# Fitting a helical minibinder to a dehydratase surface

How do you grip a surface where greasy side chains lie among positive charges? A binder has to cover the hydrocarbon without cutting a charged group off from water, unless it offers that group a partner. That is the problem at our site on methylthioribulose-1-phosphate dehydratase from Thermoflexus.

Here is the target: MRWGIREQRLREALVEIGARLYARGLVSANDGNLSARLDEGRILITPRGRSKGHLRPEDLVVIDPEGRVIQPGRGMAMPSSEWPMHVEAYRQRPDVGAVLHAHPPFTVALTVAGVPFPSEILPEVVMGIGKVPTARLAVPSSEDDALAIREWIREHDAVLLPHHGVVTVGRTVEEAWVILERIEYAAKVYLLSRILGEARPLPPEFLAALVTTG

And here is the starting binder, 69 residues long: SIYEEYLGETEADIRFLQRLVAHFQRRAAVAGGQQAADDRRRISKLQGIIAFDEGHAADLRRMIAIENQ

Predicted complex (target, then binder):
Amino acid sequence: MRWGIREQRLREALVEIGARLYARGLVSANDGNLSARLDEGRILITPRGRSKGHLRPEDLVVIDPEGRVIQPGRGMAMPSSEWPMHVEAYRQRPDVGAVLHAHPPFTVALTVAGVPFPSEILPEVVMGIGKVPTARLAVPSSEDDALAIREWIREHDAVLLPHHGVVTVGRTVEEAWVILERIEYAAKVYLLSRILGEARPLPPEFLAALVTTG
Amino acid sequence: SIYEEYLGETEADIRFLQRLVAHFQRRAAVAGGQQAADDRRRISKLQGIIAFDEGHAADLRRMIAIENQ
């Protein structure tokens, strides 16, 4: 009764993906934030100061493309302090229906070590994601993060934030989640391969074949 | 529950990593010099990943205990 069927489904999807993020250890404490595009003038986003693993649909906040609160969450909850990064992604990408930001430990470890994301070690990353650039270092929870992702998010579905986390986008909440999950899996595989020996990218002729079938 | 599913996956990962540690421990025990030193460094790195996964498993067990209350 509170929301139309589409909005209710999006609220439930964000709650579900928040639970997955928390259960997989990709966010901790009150870290991370998730959003979905309701329509041209409305963005549904997670509240600040709340665990993303324990949200309810009514906890989510509705903002406009300028970050103004249209509808606060339960208990007058305000949007994530990182809302500028979400708004920037939606502005640069009209095709995007969802934005996820998380702190996946193996992926973040690569950025702390100064290691570029290994986009070419797994076929599903090559075919489904492509390159994952690392943005410049930026001040978290500010417009600086939005500026740092601007040049990359226009052409890429994921951007690493050094010493911080990752932003992923998709047409749907599930699509953005799959990208995030695959990125962290690839980071872990890369680290294990470096312990065993060398991390070898896929052969160039095989990479070429993957791109032409996609 | 989702916590039980991810606990199973995490425990499987720990068991796999422990087998790798055992492999390098055996190799280091029979080798000398640089090879043994390299293998000991590999073991140390693998044990760091195991410790991280064990921490995650403990968190998942705590969540499951909360669910069962």

At the outset, the binder's first two helices meet the target around Tyr22, Ala23 and Arg24, at Pro105 and Phe106, and along a helix running from Lys188 to Leu196. Every structure and binding effect we discuss is computed rather than measured. Each design makes one or two swaps in the parent, meaning the best binder so far, and is compared with it.

## Helix 1 and its partners

We begin with Y6W, where predicted affinity is diminished versus the parent. The binder's Tyr6 rests against target Ala23 and Arg24 and hydrogen-bonds to that arginine. Tryptophan is bulkier and lacks the hydroxyl, either of which could matter, but this design has no reliable modelled placement to tell us which. Tyrosine stays.

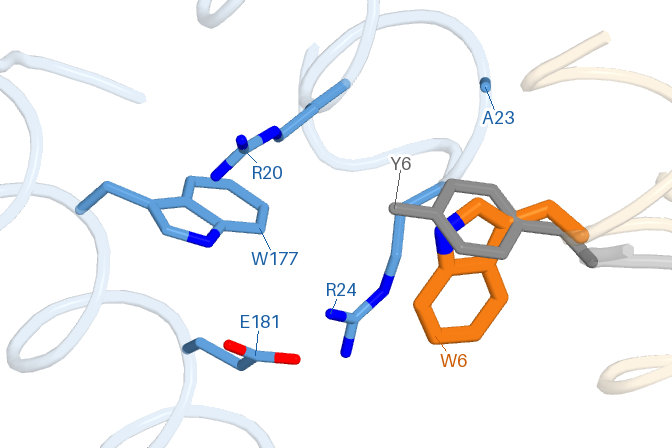
Y6W, with the old side chain in gray, the new one in orange, and target residues including Arg20, Ala23 and Arg24 in blue. The close-ups each come from a single predicted structure, whose polar contacts are dashed; a bond that most other predictions lack is treated as absent in the text.

L20A is a predicted loss for binding. In the parent, binder Leu20 leans on target Leu196. Alanine is probably too short to cover that hydrophobic spot, although the new complex is too uncertain to inspect. We keep the leucine.

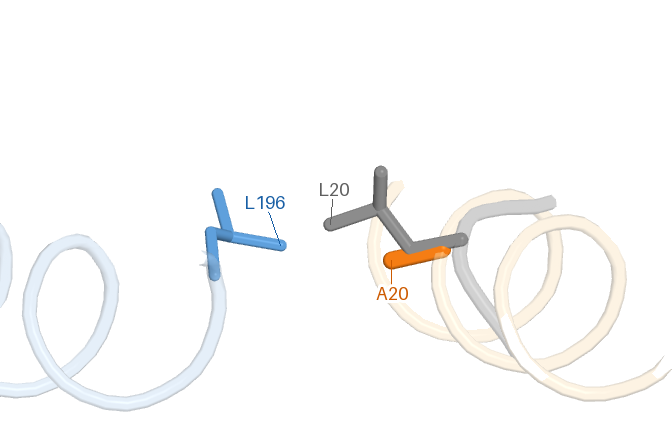
L20A beside target Leu196.

With D13T+K45T, the binder is expected to bind the target less readily. Its Asp13 forms a salt bridge with target Lys188, while its Lys45, over on helix 2, lies against target Ile195. Threonine offers neither the charge of the first nor the reach of the second. With two swaps and no trustworthy pose, we cannot divide the blame, and neither goes forward.

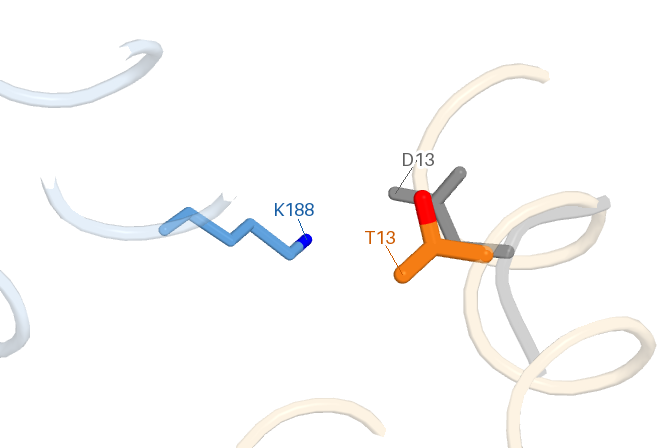
D13T with target Lys188.

## The middle of helix 2

Should I43V be adopted, the target is predicted to be held about equally tightly. Neither isoleucine nor valine at binder position 43 keeps steady contact with the target, so one carbon fewer plausibly matters little. The parent is unchanged.

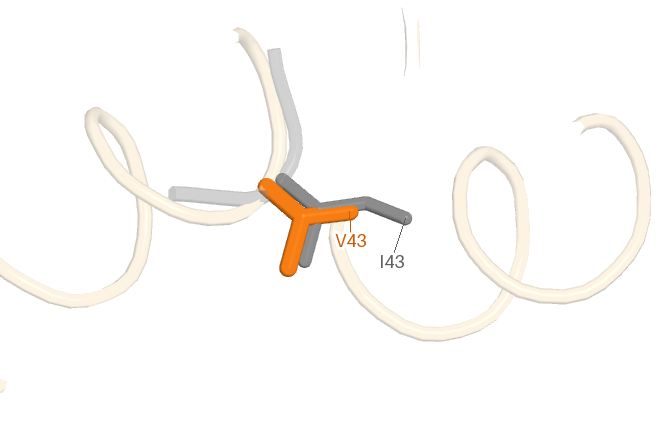
I43V, with no target residue near enough to draw.

For I49V, computed affinity is far higher than the parent's. The binder's Ile49 only grazes target Phe106, Leu192 and Ile195, whereas valine settles against Leu192. Notice that this is the same chemical trim as before, now made facing the target. The smaller side chain may let the helix seat better, though the contacts alone hardly explain so large an effect. This design becomes the parent.

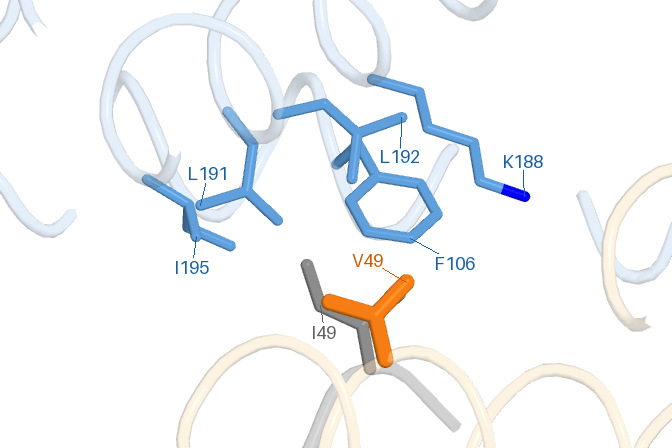
I49V among target Phe106, Lys188, Leu191, Leu192 and Ile195.

Next is K45I, and predicted affinity is greatly diminished. Binder Lys45 lies against target Ile195, so you might expect a hydrophobic replacement to suit it, yet the design finds no convincing docked position. Perhaps this spot needs lysine's long, flexible chain or its charged tip. Isoleucine, like the threonine we saw earlier, is uncharged and branches close to the backbone. Lysine stays.

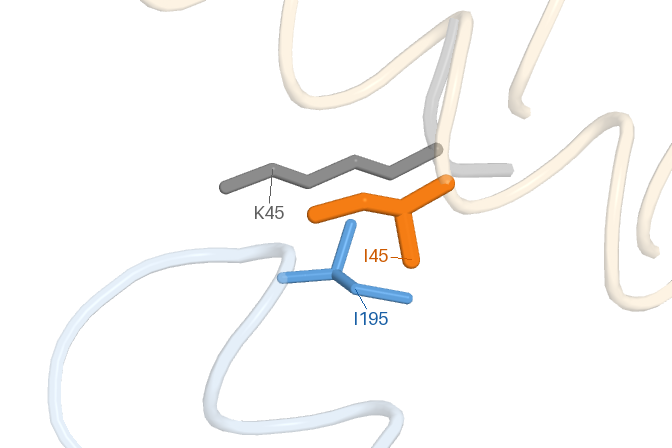
K45I next to target Ile195.

## Around the target's Tyr22 and Ala23

I43V+M63Q is a predicted gain for binding. Binder position 43 still makes no lasting contact. At position 63, methionine touches target Tyr22, and glutamine keeps that contact while adding a hydrogen bond, a sensible match for a ring carrying a hydroxyl. Since I43V alone is neutral in an earlier parent, M63Q is the likelier cause. Both swaps are carried forward.

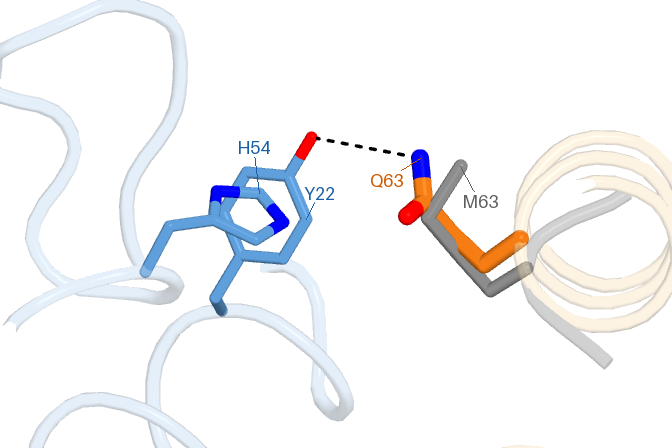
M63Q with target Tyr22 and His54.

Make I2Y+R42Q, and the modelled binder engages the target far less readily. In the parent, binder Ile2 nestles against target Arg20 and Ala23, and binder Arg42 hydrogen-bonds to the backbone of target Leu196. Tyrosine might crowd the first site, or glutamine might fall short of the second. The new arrangement is too doubtful to say, and both swaps are dropped.

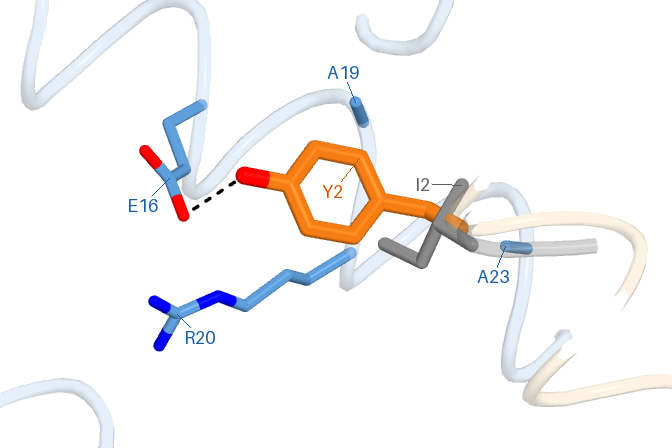
I2Y near target Glu16, Ala19, Arg20 and Ala23.

Should we adopt D59F, the prediction is that the target will be held more tightly. Binder Asp59 has no steady partner, while phenylalanine reaches target Tyr22. The binder's Gln63 gives up its own packing on that tyrosine, which suggests that an aromatic ring covers it well enough to repay the trade. This is our new parent.

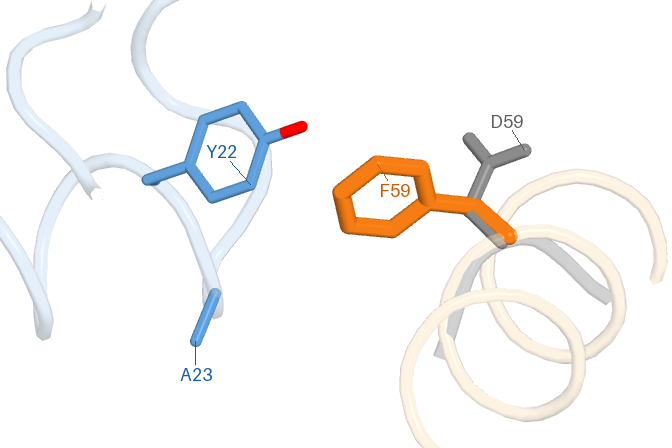
D59F beside target Tyr22 and Ala23.

## The Phe106 patch and the charged contacts

For F52Q, computed affinity is far lower than the parent's. The binder's Phe52 sits against target Pro105 and Phe106, and glutamine manages only a glancing touch on Phe106. Both target rings are nonpolar, so an amide is presumably a poor substitute for a broad aromatic face. We keep phenylalanine.

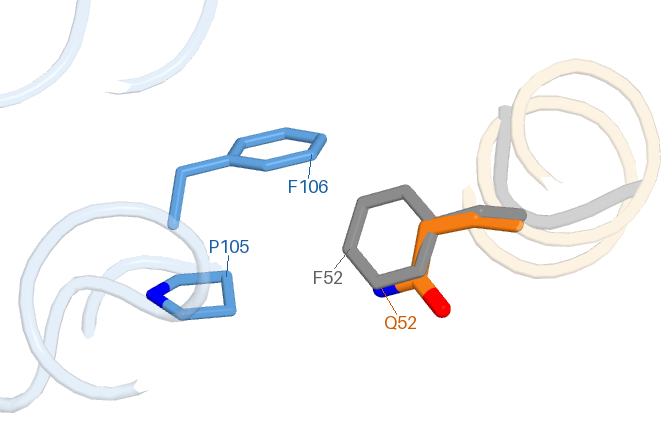
F52Q facing target Pro105 and Phe106.

Y3Q+E9W leaves predicted affinity diminished versus the parent. Binder Tyr3 covers target Tyr22 and Ala23, and binder Glu9 forms a salt bridge with target Arg24. Neither replacement holds a steady contact. Nearby, binder Tyr6 picks up target Arg20, while binder Ile2 loses target Ala23. Ring packing and a charge pair disappear together, so we cannot price them separately, and the parent stands.

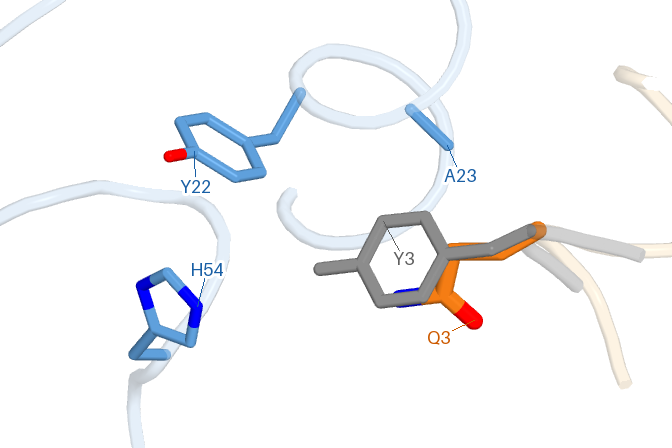
Y3Q with target Tyr22, Ala23 and His54.

D53E is roughly binding-neutral in the prediction. Aspartate and glutamate at binder position 53 both form a salt bridge with target Lys188, whose flexible side chain can probably accommodate either length. Two contacts lapse at no clear net cost: binder Leu17 with target Leu192, and binder Leu60 with target Ala23. The parent keeps aspartate.

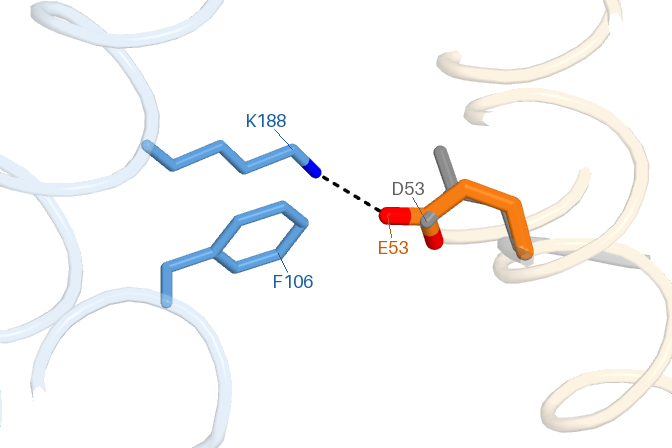
D53E near target Phe106 and Lys188.

## The two ends of the interface

Given Y3R+F24M, the binder is expected to bind less readily. Arginine at binder position 3 merely brushes target Ala23, where tyrosine covers both it and Tyr22. At the other end, methionine preserves the contact of binder Phe24 with target Leu196, and the binder's Leu20 and Arg42 now pack there too. Both designs lacking Tyr3 fall behind, which hints that its ring matters, but neither isolates it. We take neither swap.

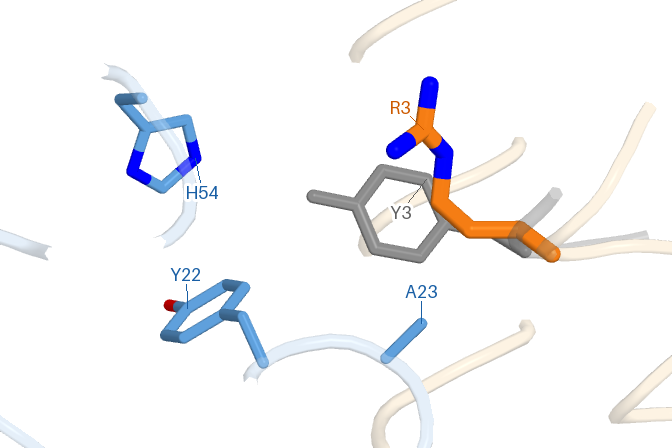
Y3R beside target Tyr22, Ala23 and His54.

Should R42P be adopted, the target is predicted to be held more weakly. Binder Arg42 donates a hydrogen bond to the backbone of target Leu196. Proline cannot, scarcely reaches target Ile195, and may also strain the helix. Farther off, binder Leu60 loses target Ala23. Arginine stays.

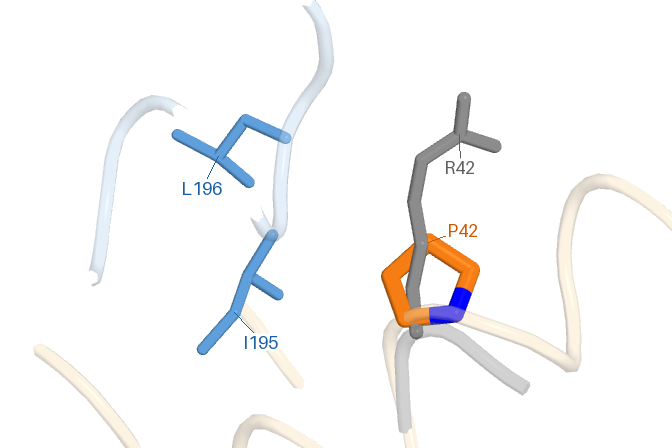
R42P with target Ile195 and Leu196.

For R42I, computed affinity is also lower than the parent's. Isoleucine only skims target Ile195 and Leu196, and both the hydrogen bond and binder Leu60's contact are again missing. So proline's effect on a helix is unlikely to be the whole story. A need for a long hydrogen-bond donor would fit both designs, as well as the earlier pair containing the shorter glutamine. The parent is unchanged.

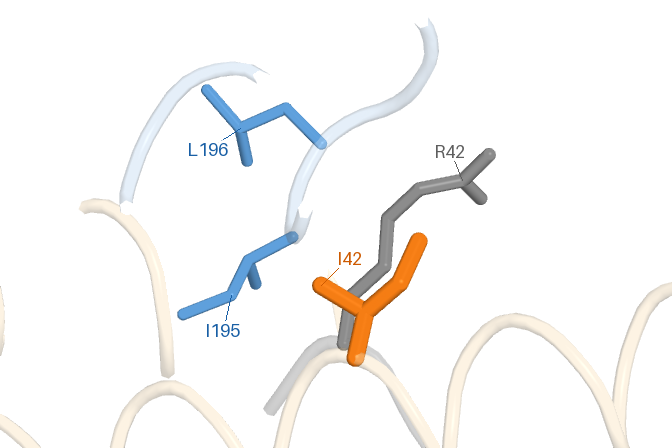
R42I next to target Ile195 and Leu196.

With L46A+F59Q, predicted affinity is sharply diminished. In the parent, binder Leu46 presses on target Ile195, and binder Phe59 on target Tyr22. Removing nonpolar surface at both places plausibly loosens the fit, but no dependable pose emerges, and neither swap can be singled out. Both are set aside.

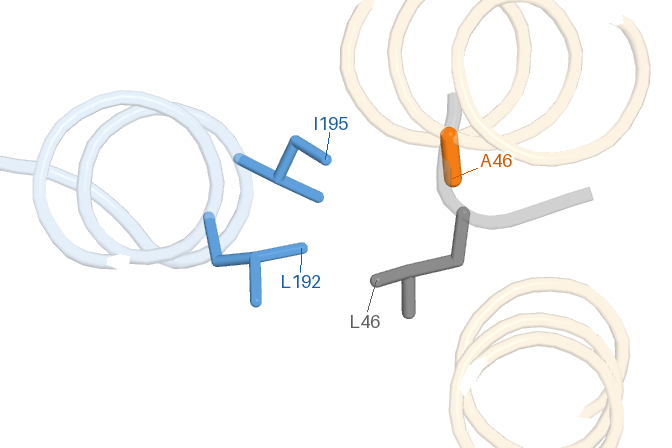
L46A near target Leu192 and Ile195.

F59G is a predicted loss for binding. Glycine has no side chain to lay against target Tyr22, and the contact vanishes. It may also make the helix less stable. Aspartate and glycine both lack steady contact here and both trail phenylalanine, which supports a role for the ring itself. The binder keeps Phe59.

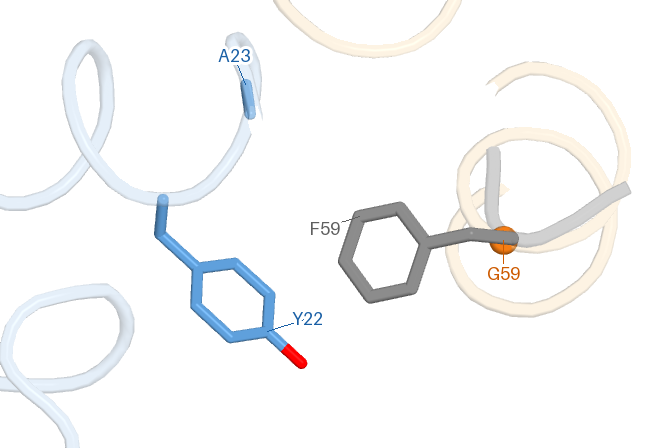
F59G beside target Tyr22 and Ala23.

## The whole interface

The best design in the series carries I43V+I49V+D59F+M63Q. Its predicted binding is far better than that of the starting binder, and its interface is modelled with confidence.

Here is its sequence: SIYEEYLGETEADIRFLQRLVAHFQRRAAVAGGQQAADDRRRVSKLQGVIAFDEGHAAFLRRQIAIENQ

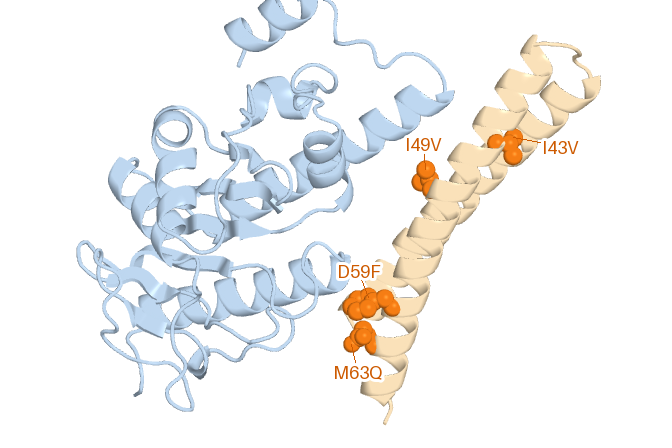
The whole final complex, with the target in pale blue, the binder in pale orange, and side chains that differ from the start as orange spheres.

So what does this target want? The predictions favor nonpolar side chains of well-matched size. The clearest cases are a compact valine at binder position 49 against target Leu192, an aromatic ring at 52 over target Pro105 and Phe106, and another at 59 against target Tyr22. They also favor keeping the binder's Tyr6 and Leu20 and, on the weaker evidence of paired swaps, its Ile2, Tyr3 and Leu46.

Around that packing, they favor long, charged side chains at binder positions 42 and 45, with arginine reaching the backbone of target Leu196 and lysine lying along target Ile195. Acids meet the target's positive charges: binder Glu9 pairs with target Arg24, and binder Asp13 and either acid at 53 pair with target Lys188.

The predictions argue against trading the contacting rings for polar or tiny residues, putting tryptophan at binder position 6, or shortening the binder's Arg42. Nor do they reward hydrophobic bulk for its own sake, since isoleucine is the poorer choice at binder positions 42, 45 and 49.